Engineer: The target is the 26S proteasome non-ATPase regulatory subunit 4 from Meloidogyne.

Target sequence: MSQESTMICIDNSEWMRNGDLPPTRFNCQQEAVRALVHYKLRSNPENAVGLISLANRVEVLNSLLTDDRKLMVRLHSLEINGSTKIFPGVKTAYLALKHRKIRTHKMRIIVFVGSPLDQLLTEKEEFLKFAKKLKKEKVNADFVLFGEAMAENNQIVSDFINILNGPDGQGSHLLVVLTGDIKLYDAILRSPICDGGGNIGAGVDFGINEEDDPELAMALRISLEEQRIRQQGEGDNA

Starting minibinder: SYRENLRELIKETEDFLAHVRAKRERVIKEDDAQVEKYKNYPNVHEVAKEAKEYRVGKLEAIIKTLEGILERTRERLQ

Here is the predicted structure of the unmutated complex.
Amino acid sequence: MSQESTMICIDNSEWMRNGDLPPTRFNCQQEAVRALVHYKLRSNPENAVGLISLANRVEVLNSLLTDDRKLMVRLHSLEINGSTKIFPGVKTAYLALKHRKIRTHKMRIIVFVGSPLDQLLTEKEEFLKFAKKLKKEKVNADFVLFGEAMAENNQIVSDFINILNGPDGQGSHLLVVLTGDIKLYDAILRSPICDGGGNIGAGVDFGINEEDDPELAMALRISLEEQRIRQQGEGDNA
Amino acid sequence: SYRENLRELIKETEDFLAHVRAKRERVIKEDDAQVEKYKNYPNVHEVAKEAKEYRVGKLEAIIKTLEGILERTRERLQ
């Protein structure tokens, strides 16, 4: 895996109190961010991750770190307050990445939005122009949309990602997560943001276990049992 | 004994295959409902279709594996 610096933007707006992702959107987002941080740091221990909160006032919670414990303390203490400022948050994430200490790292912004996208529409032209700047600077961006952002006005984000990728690119992703049917962290870990889940479970605990995929685990056990019995039969016949 | 182990494997595999087939039917029903619910929201509609394909496809692959185990194990018991 290439070494990467990632700024994660967290939606801590009042919309996160909604329980349509039980117990709340905020709790589910915190779980998802935790899983994503663990994934990034376990994929390559030289990867760096920083956190930004988007609501009320855009705030850099942590600069780029390789230590997940400091990140988890800030994530756990983050409070819901106000309304989301998506474009200012993306610009702040870019600036944090631009000033990263390890200049050979690839750059990525991951933005969680579970609140309305209407405010972003008032800045649409500048927002889409910024996608061209990020492409030029070789910054990838992923958006994870849930809640109100899942349902309405998300074409502007799709357009942003398309500009950023260009005609042949695929390094930036839009993930739209259905309310109520799948855990937010599970959707992310199985998405292209985490390489389609291909490296999950290779000796790393990203929250995937027998409880999360019991049918696959049991099928593997039955396959191993068949092999054992087959070997027994070959020995007996010898 | 070897033949007793084959019979036990067949029982376990048959029971689990029934479970997986029942789950596949439930997942199809649930995910079809989600696809229909969001048919007028293009970005969500595509995610719903992809989620269905992923979930059903995984179960179908497991079913194929179990069916293969049953076929081979039954042949060895004969």

Analyst: Every structure and binding outcome here is a computed prediction, not a measurement.

Engineer: How does the binder fare with L9G/F16N?

Analyst: In its first helix, Leu9 rests against target Glu225, Glu226 and Ile229, while Phe16 covers target Glu215, Met218, Ala219 and Ile222. The variant scores far below the start and has no reliable placement. Lost hydrophobic surface or a helix loosened by glycine could be responsible.

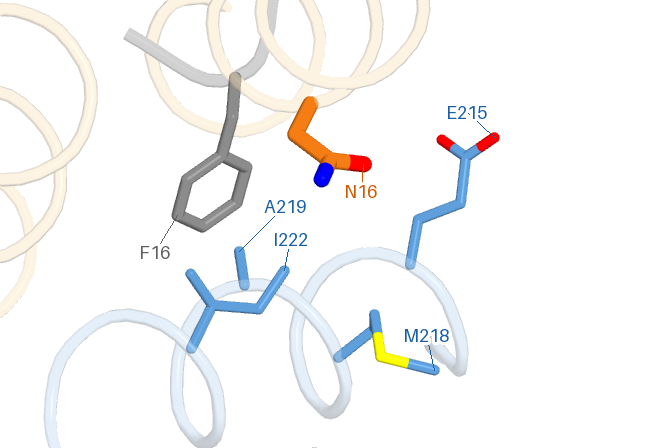
F16N beside target Glu215, Met218, Ala219 and Ile222, with the old side chain gray, the new orange and the target blue. Only one of the repeated predictions is pictured each time, with dashes for its possible hydrogen bonds; the description keeps to bonds found in a majority of the models.

Engineer: And A48M/L59H?

Analyst: In the second helix, Ala48 grazes target Leu178 and Leu59 grazes target Glu215. The calculation disfavors the pair, and the pose is too uncertain to show why.

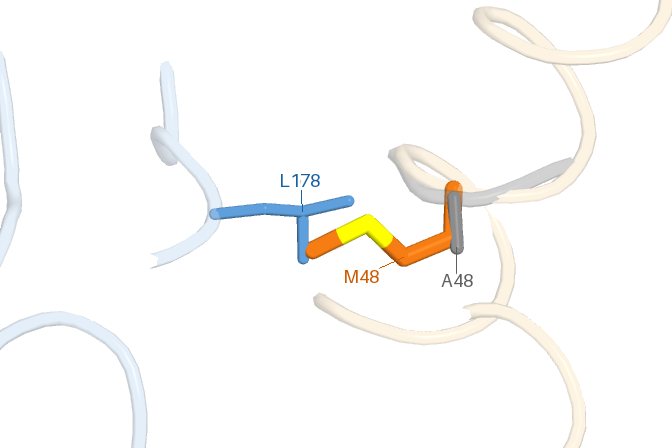
A48M near target Leu178, overlaid on the earlier pose.

Engineer: What about Y2F/K58E?

Analyst: Tyr2 meets target Ile229, Gln232 and Gly233, and Lys58 forms a salt bridge with target Asp213. These swaps are predicted to be very harmful. No dependable pose emerges, though reversing the charge opposite Asp213 plausibly causes repulsion.

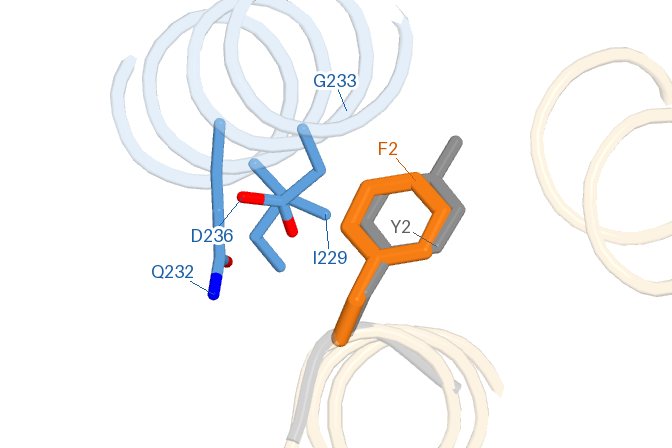
Y2F overlaid on the earlier pose, with target Ile229, Gln232, Gly233 and Asp236.

Engineer: What does R76Q do?

Analyst: Arg76, near the binder's end, lies against target Arg230. The swap scores level with the start and is not kept. Glutamine finds no lasting partner, suggesting that contact matters little.

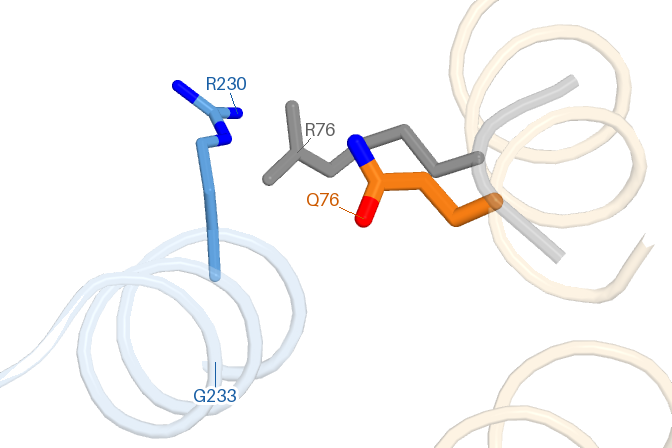
R76Q with target Arg230 and Gly233.

Engineer: And F16Q?

Analyst: This removes the ring spanning target Glu215, Met218, Ala219 and Ile222. It is predicted to be harmless, but is not adopted. Glutamine still reaches Met218 and Ile222, while binder Val20 picks up Glu215, perhaps compensating.

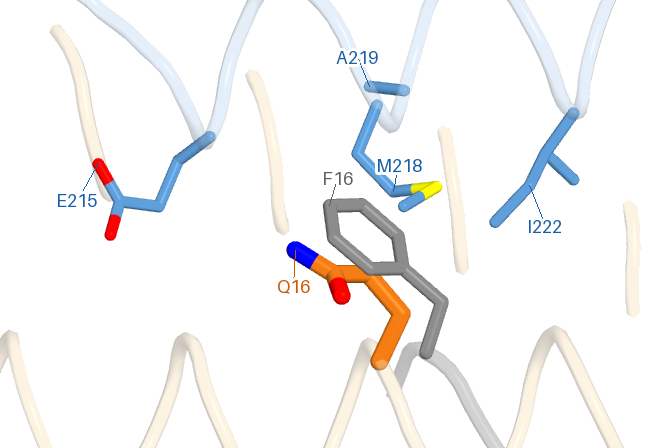
F16Q with target Glu215, Met218, Ala219 and Ile222.

Engineer: How about R72M/R76E?

Analyst: Arg72 pairs with target Glu226, and Arg76 touches target Arg230. The variant is strongly disfavored, with no trustworthy pose. Since glutamine is tolerated at 76, the likely cause is the lost Glu226 salt bridge, the added negative charge, or both.

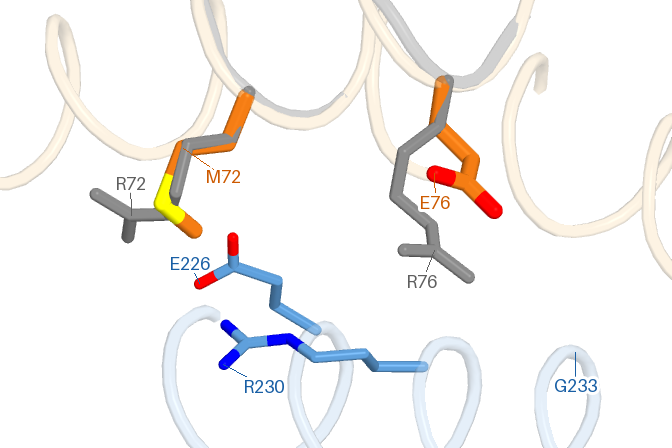
R72M/R76E overlaid on the earlier pose, with target Glu226, Arg230 and Gly233.

Engineer: What happens with I69V?

Analyst: Ile69, in the second helix, sits against target Ile222, Ser223 and Glu226. The calculation is indifferent, so the start remains the running best. Ser223 drops out, as does binder Tyr38's contact with target Leu178, but valine retains Ile222 and Glu226, apparently enough.

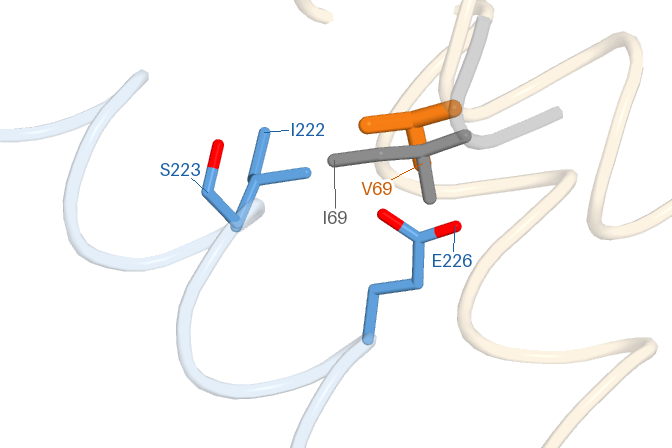
I69V with target Ile222, Ser223 and Glu226.

Engineer: And A48V?

Analyst: Ala48 has only that glancing contact with target Leu178. Valine scores about the same and is left behind. The pose shifts: binder Val48, Gln34 and Tyr38 meet target His99, Tyr38 leaves Leu178, and binder Asp31 pairs with target Arg103. These contacts bring no clear predicted advantage.

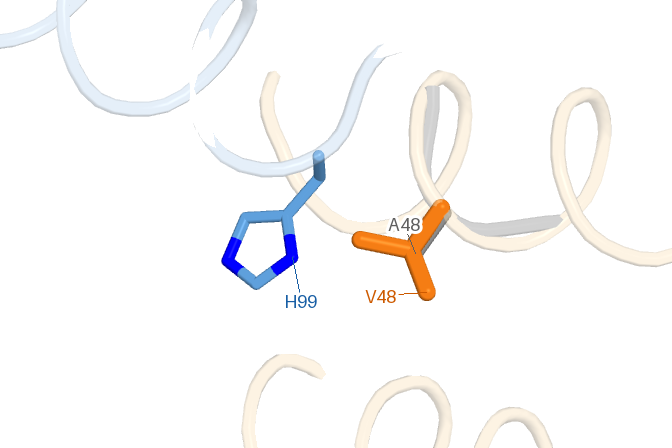
A48V near target His99, with the old binder overlaid on the new pose.

Engineer: What of V47A/A51Q?

Analyst: In the second helix, Val47 touches target Val176, while Ala51 has no regular partner. The variant scores far above the start and becomes the running best. Ala47 keeps Val176, and Gln51 lies against target Ile182 and hydrogen-bonds to the target's Thr179 backbone. Binder Gln34 also reaches target Leu178, and binder Tyr54 hydrogen-bonds to target Asp186. Glutamine's reach and polar tip may explain the gain, but neither swap is tested alone.

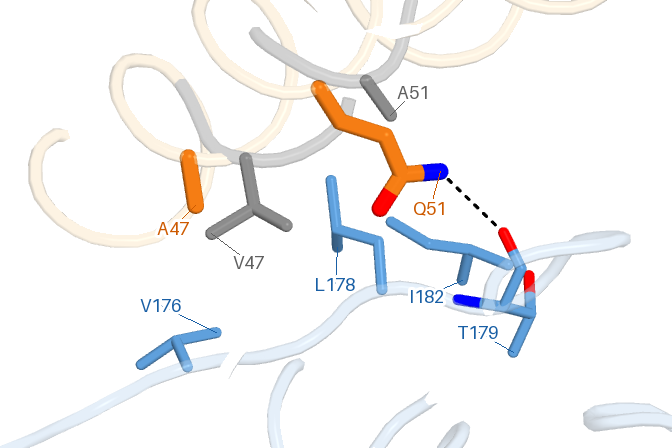
V47A/A51Q with target Val176, Leu178, Thr179 and Ile182.

Engineer: How does Y41K fare on that design?

Analyst: Tyr41, in the binder's loop, just brushes target Ala151. Lysine is predicted to be helpful and is carried forward. It hydrogen-bonds to Ala151's backbone and forms a salt bridge with target Glu152, so matching charges probably helps. Binder Arg55 gains target Ile182, although binder Gln51 loses its backbone bond.

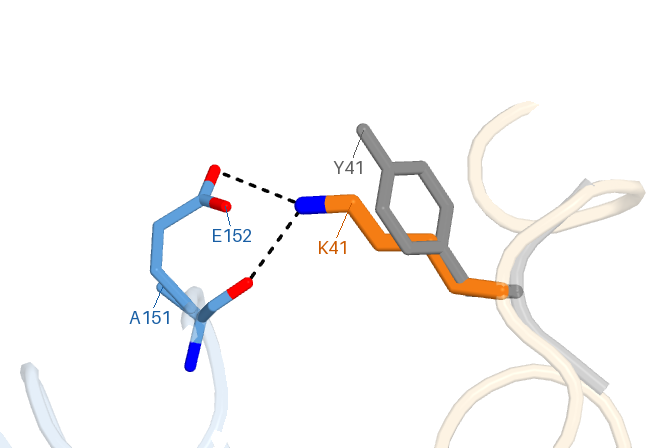
Y41K with target Ala151 and Glu152.

Engineer: And K23H/I62Y?

Analyst: Lys23 forms a salt bridge with target Glu215, and Ile62 nestles against target Glu215, Leu216 and Ala219. The calculation strongly disfavors this variant. His23 offers Glu215 only a hydrogen bond, Tyr62 trades Ala219 for target Asp213, and binder Gln34, Lys41 and Arg55 lose contacts. Weaker charge pairing, a ring too bulky for the site, or both may be responsible.

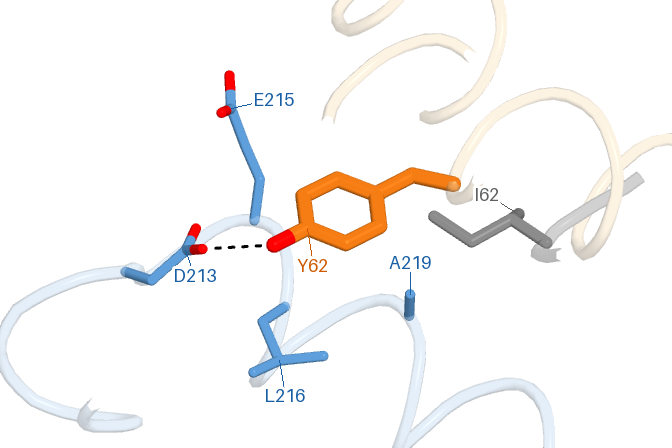
I62Y with target Asp213, Glu215, Leu216 and Ala219.

Engineer: What about N5S/K58R?

Analyst: Asn5 touches target Ile229 and hydrogen-bonds to target Gln232, while Lys58 pairs with target Asp213. The swaps are predicted to be harmless, and the running best stands. Ser5 keeps Ile229, but both it and binder Tyr2 lose Gln232. Arg58 preserves the salt bridge, suggesting that either positive side chain serves.

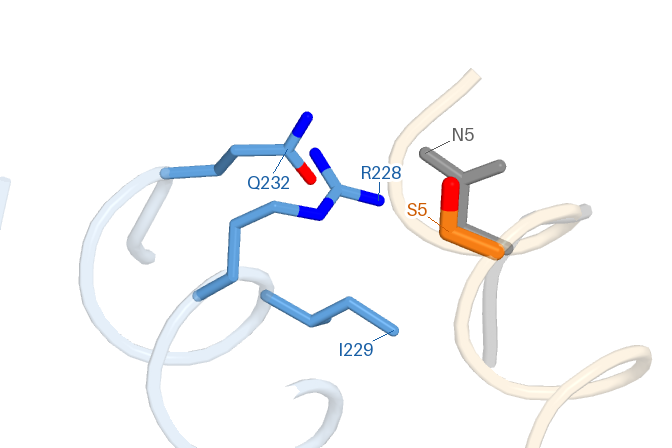
N5S with target Arg228, Ile229 and Gln232.

Engineer: And K29A?

Analyst: Lys29, in the first helix, makes no sustained target contact. Alanine scores on a par with it and is not retained. It finds no partner either, which may explain the tie, though binder Tyr54 slips off target Ile182.

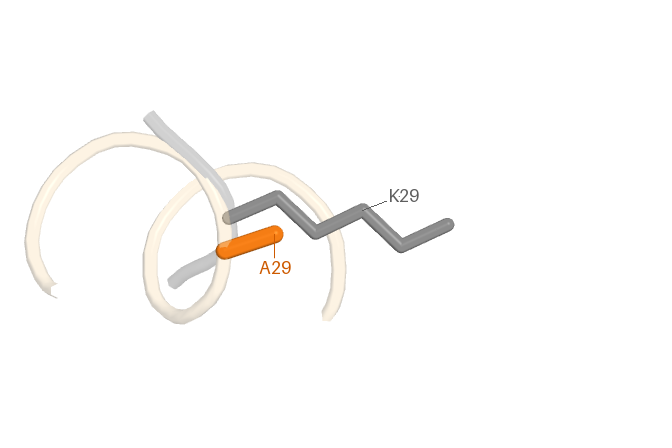
K29A, with no target residue near enough to draw.

Engineer: What does Y54I do?

Analyst: Tyr54 lies across target Ile182, Asp186 and Arg190, hydrogen-bonding to Asp186. The swap scores far below the running best. Isoleucine keeps Ile182 and Arg190 but loses Asp186, which now pairs with binder Lys58. The site probably needs tyrosine's broad ring, its hydroxyl, or both.

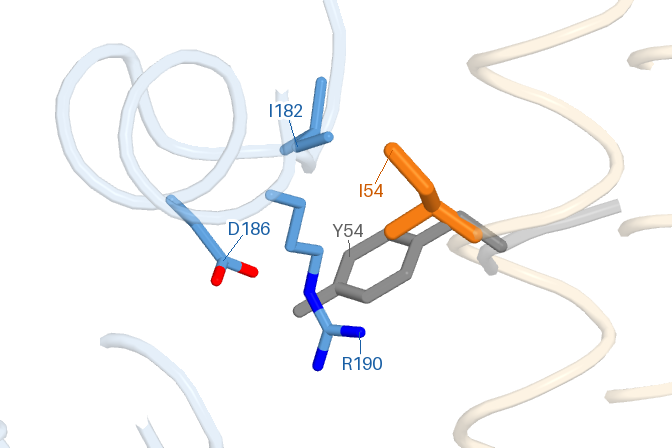
Y54I with target Ile182, Asp186 and Arg190.

Engineer: How about D31S/E53A?

Analyst: Neither Asp31 in the first helix nor Glu53 in the second consistently touches the target. The pair is favored by the calculation and joins the running best. The new residues make no steady contact either, but binder Glu50 gains a salt bridge with target Arg190, and binder Gln51 hydrogen-bonds to the target's Leu178 backbone. Shedding negative charge may suit this acidic site, though the swaps cannot be credited separately.

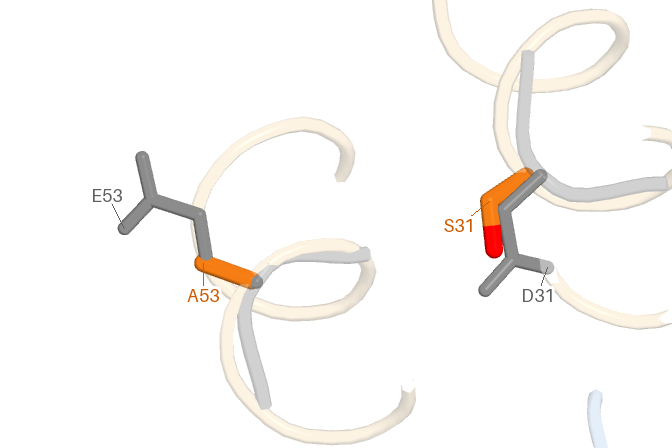
D31S/E53A, with no target residue near enough to draw.

Engineer: Which design is best overall?

Analyst: The one carrying D31S/Y41K/V47A/A51Q/E53A, which scores far above the start and has a confidently predicted interface.

Final sequence: SYRENLRELIKETEDFLAHVRAKRERVIKESDAQVEKYKNKPNVHEAAKEQKAYRVGKLEAIIKTLEGILERTRERLQ

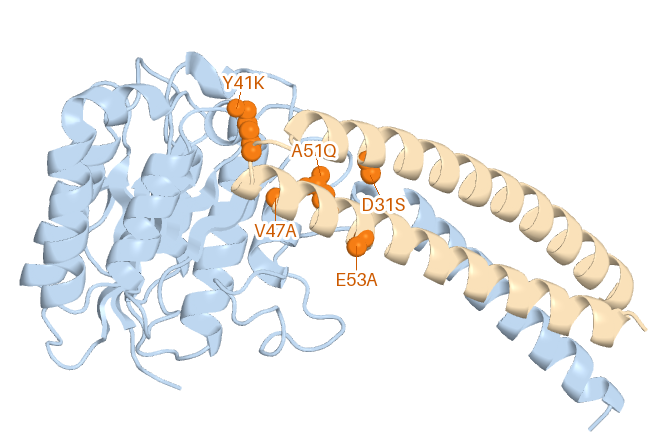
The final complex, with the target pale blue, the binder pale orange and changed side chains as orange spheres.

Engineer: What does this target want from a binder?

Analyst: The predictions favor a nonpolar face, including binder Leu9, Ile62, Leu66 and Ile69, along the target helix from Glu215 to Ile229. Binder position 69 tolerates valine, and 16 accepts phenylalanine or glutamine. Positive side chains at binder 23, 41, 58 and 72 complement target Glu215, Glu152, Asp213 and Glu226 respectively, though only 41 is tested alone. Around target Val176 to Arg190, the calculation prefers binder Tyr54, along with Ala47 and Gln51 together.

It argues against isoleucine at 54. On the less direct evidence of paired swaps, it also discourages stripping the nonpolar face, placing a bulky ring at 62, breaking those salt bridges, or carrying spare acidic residues.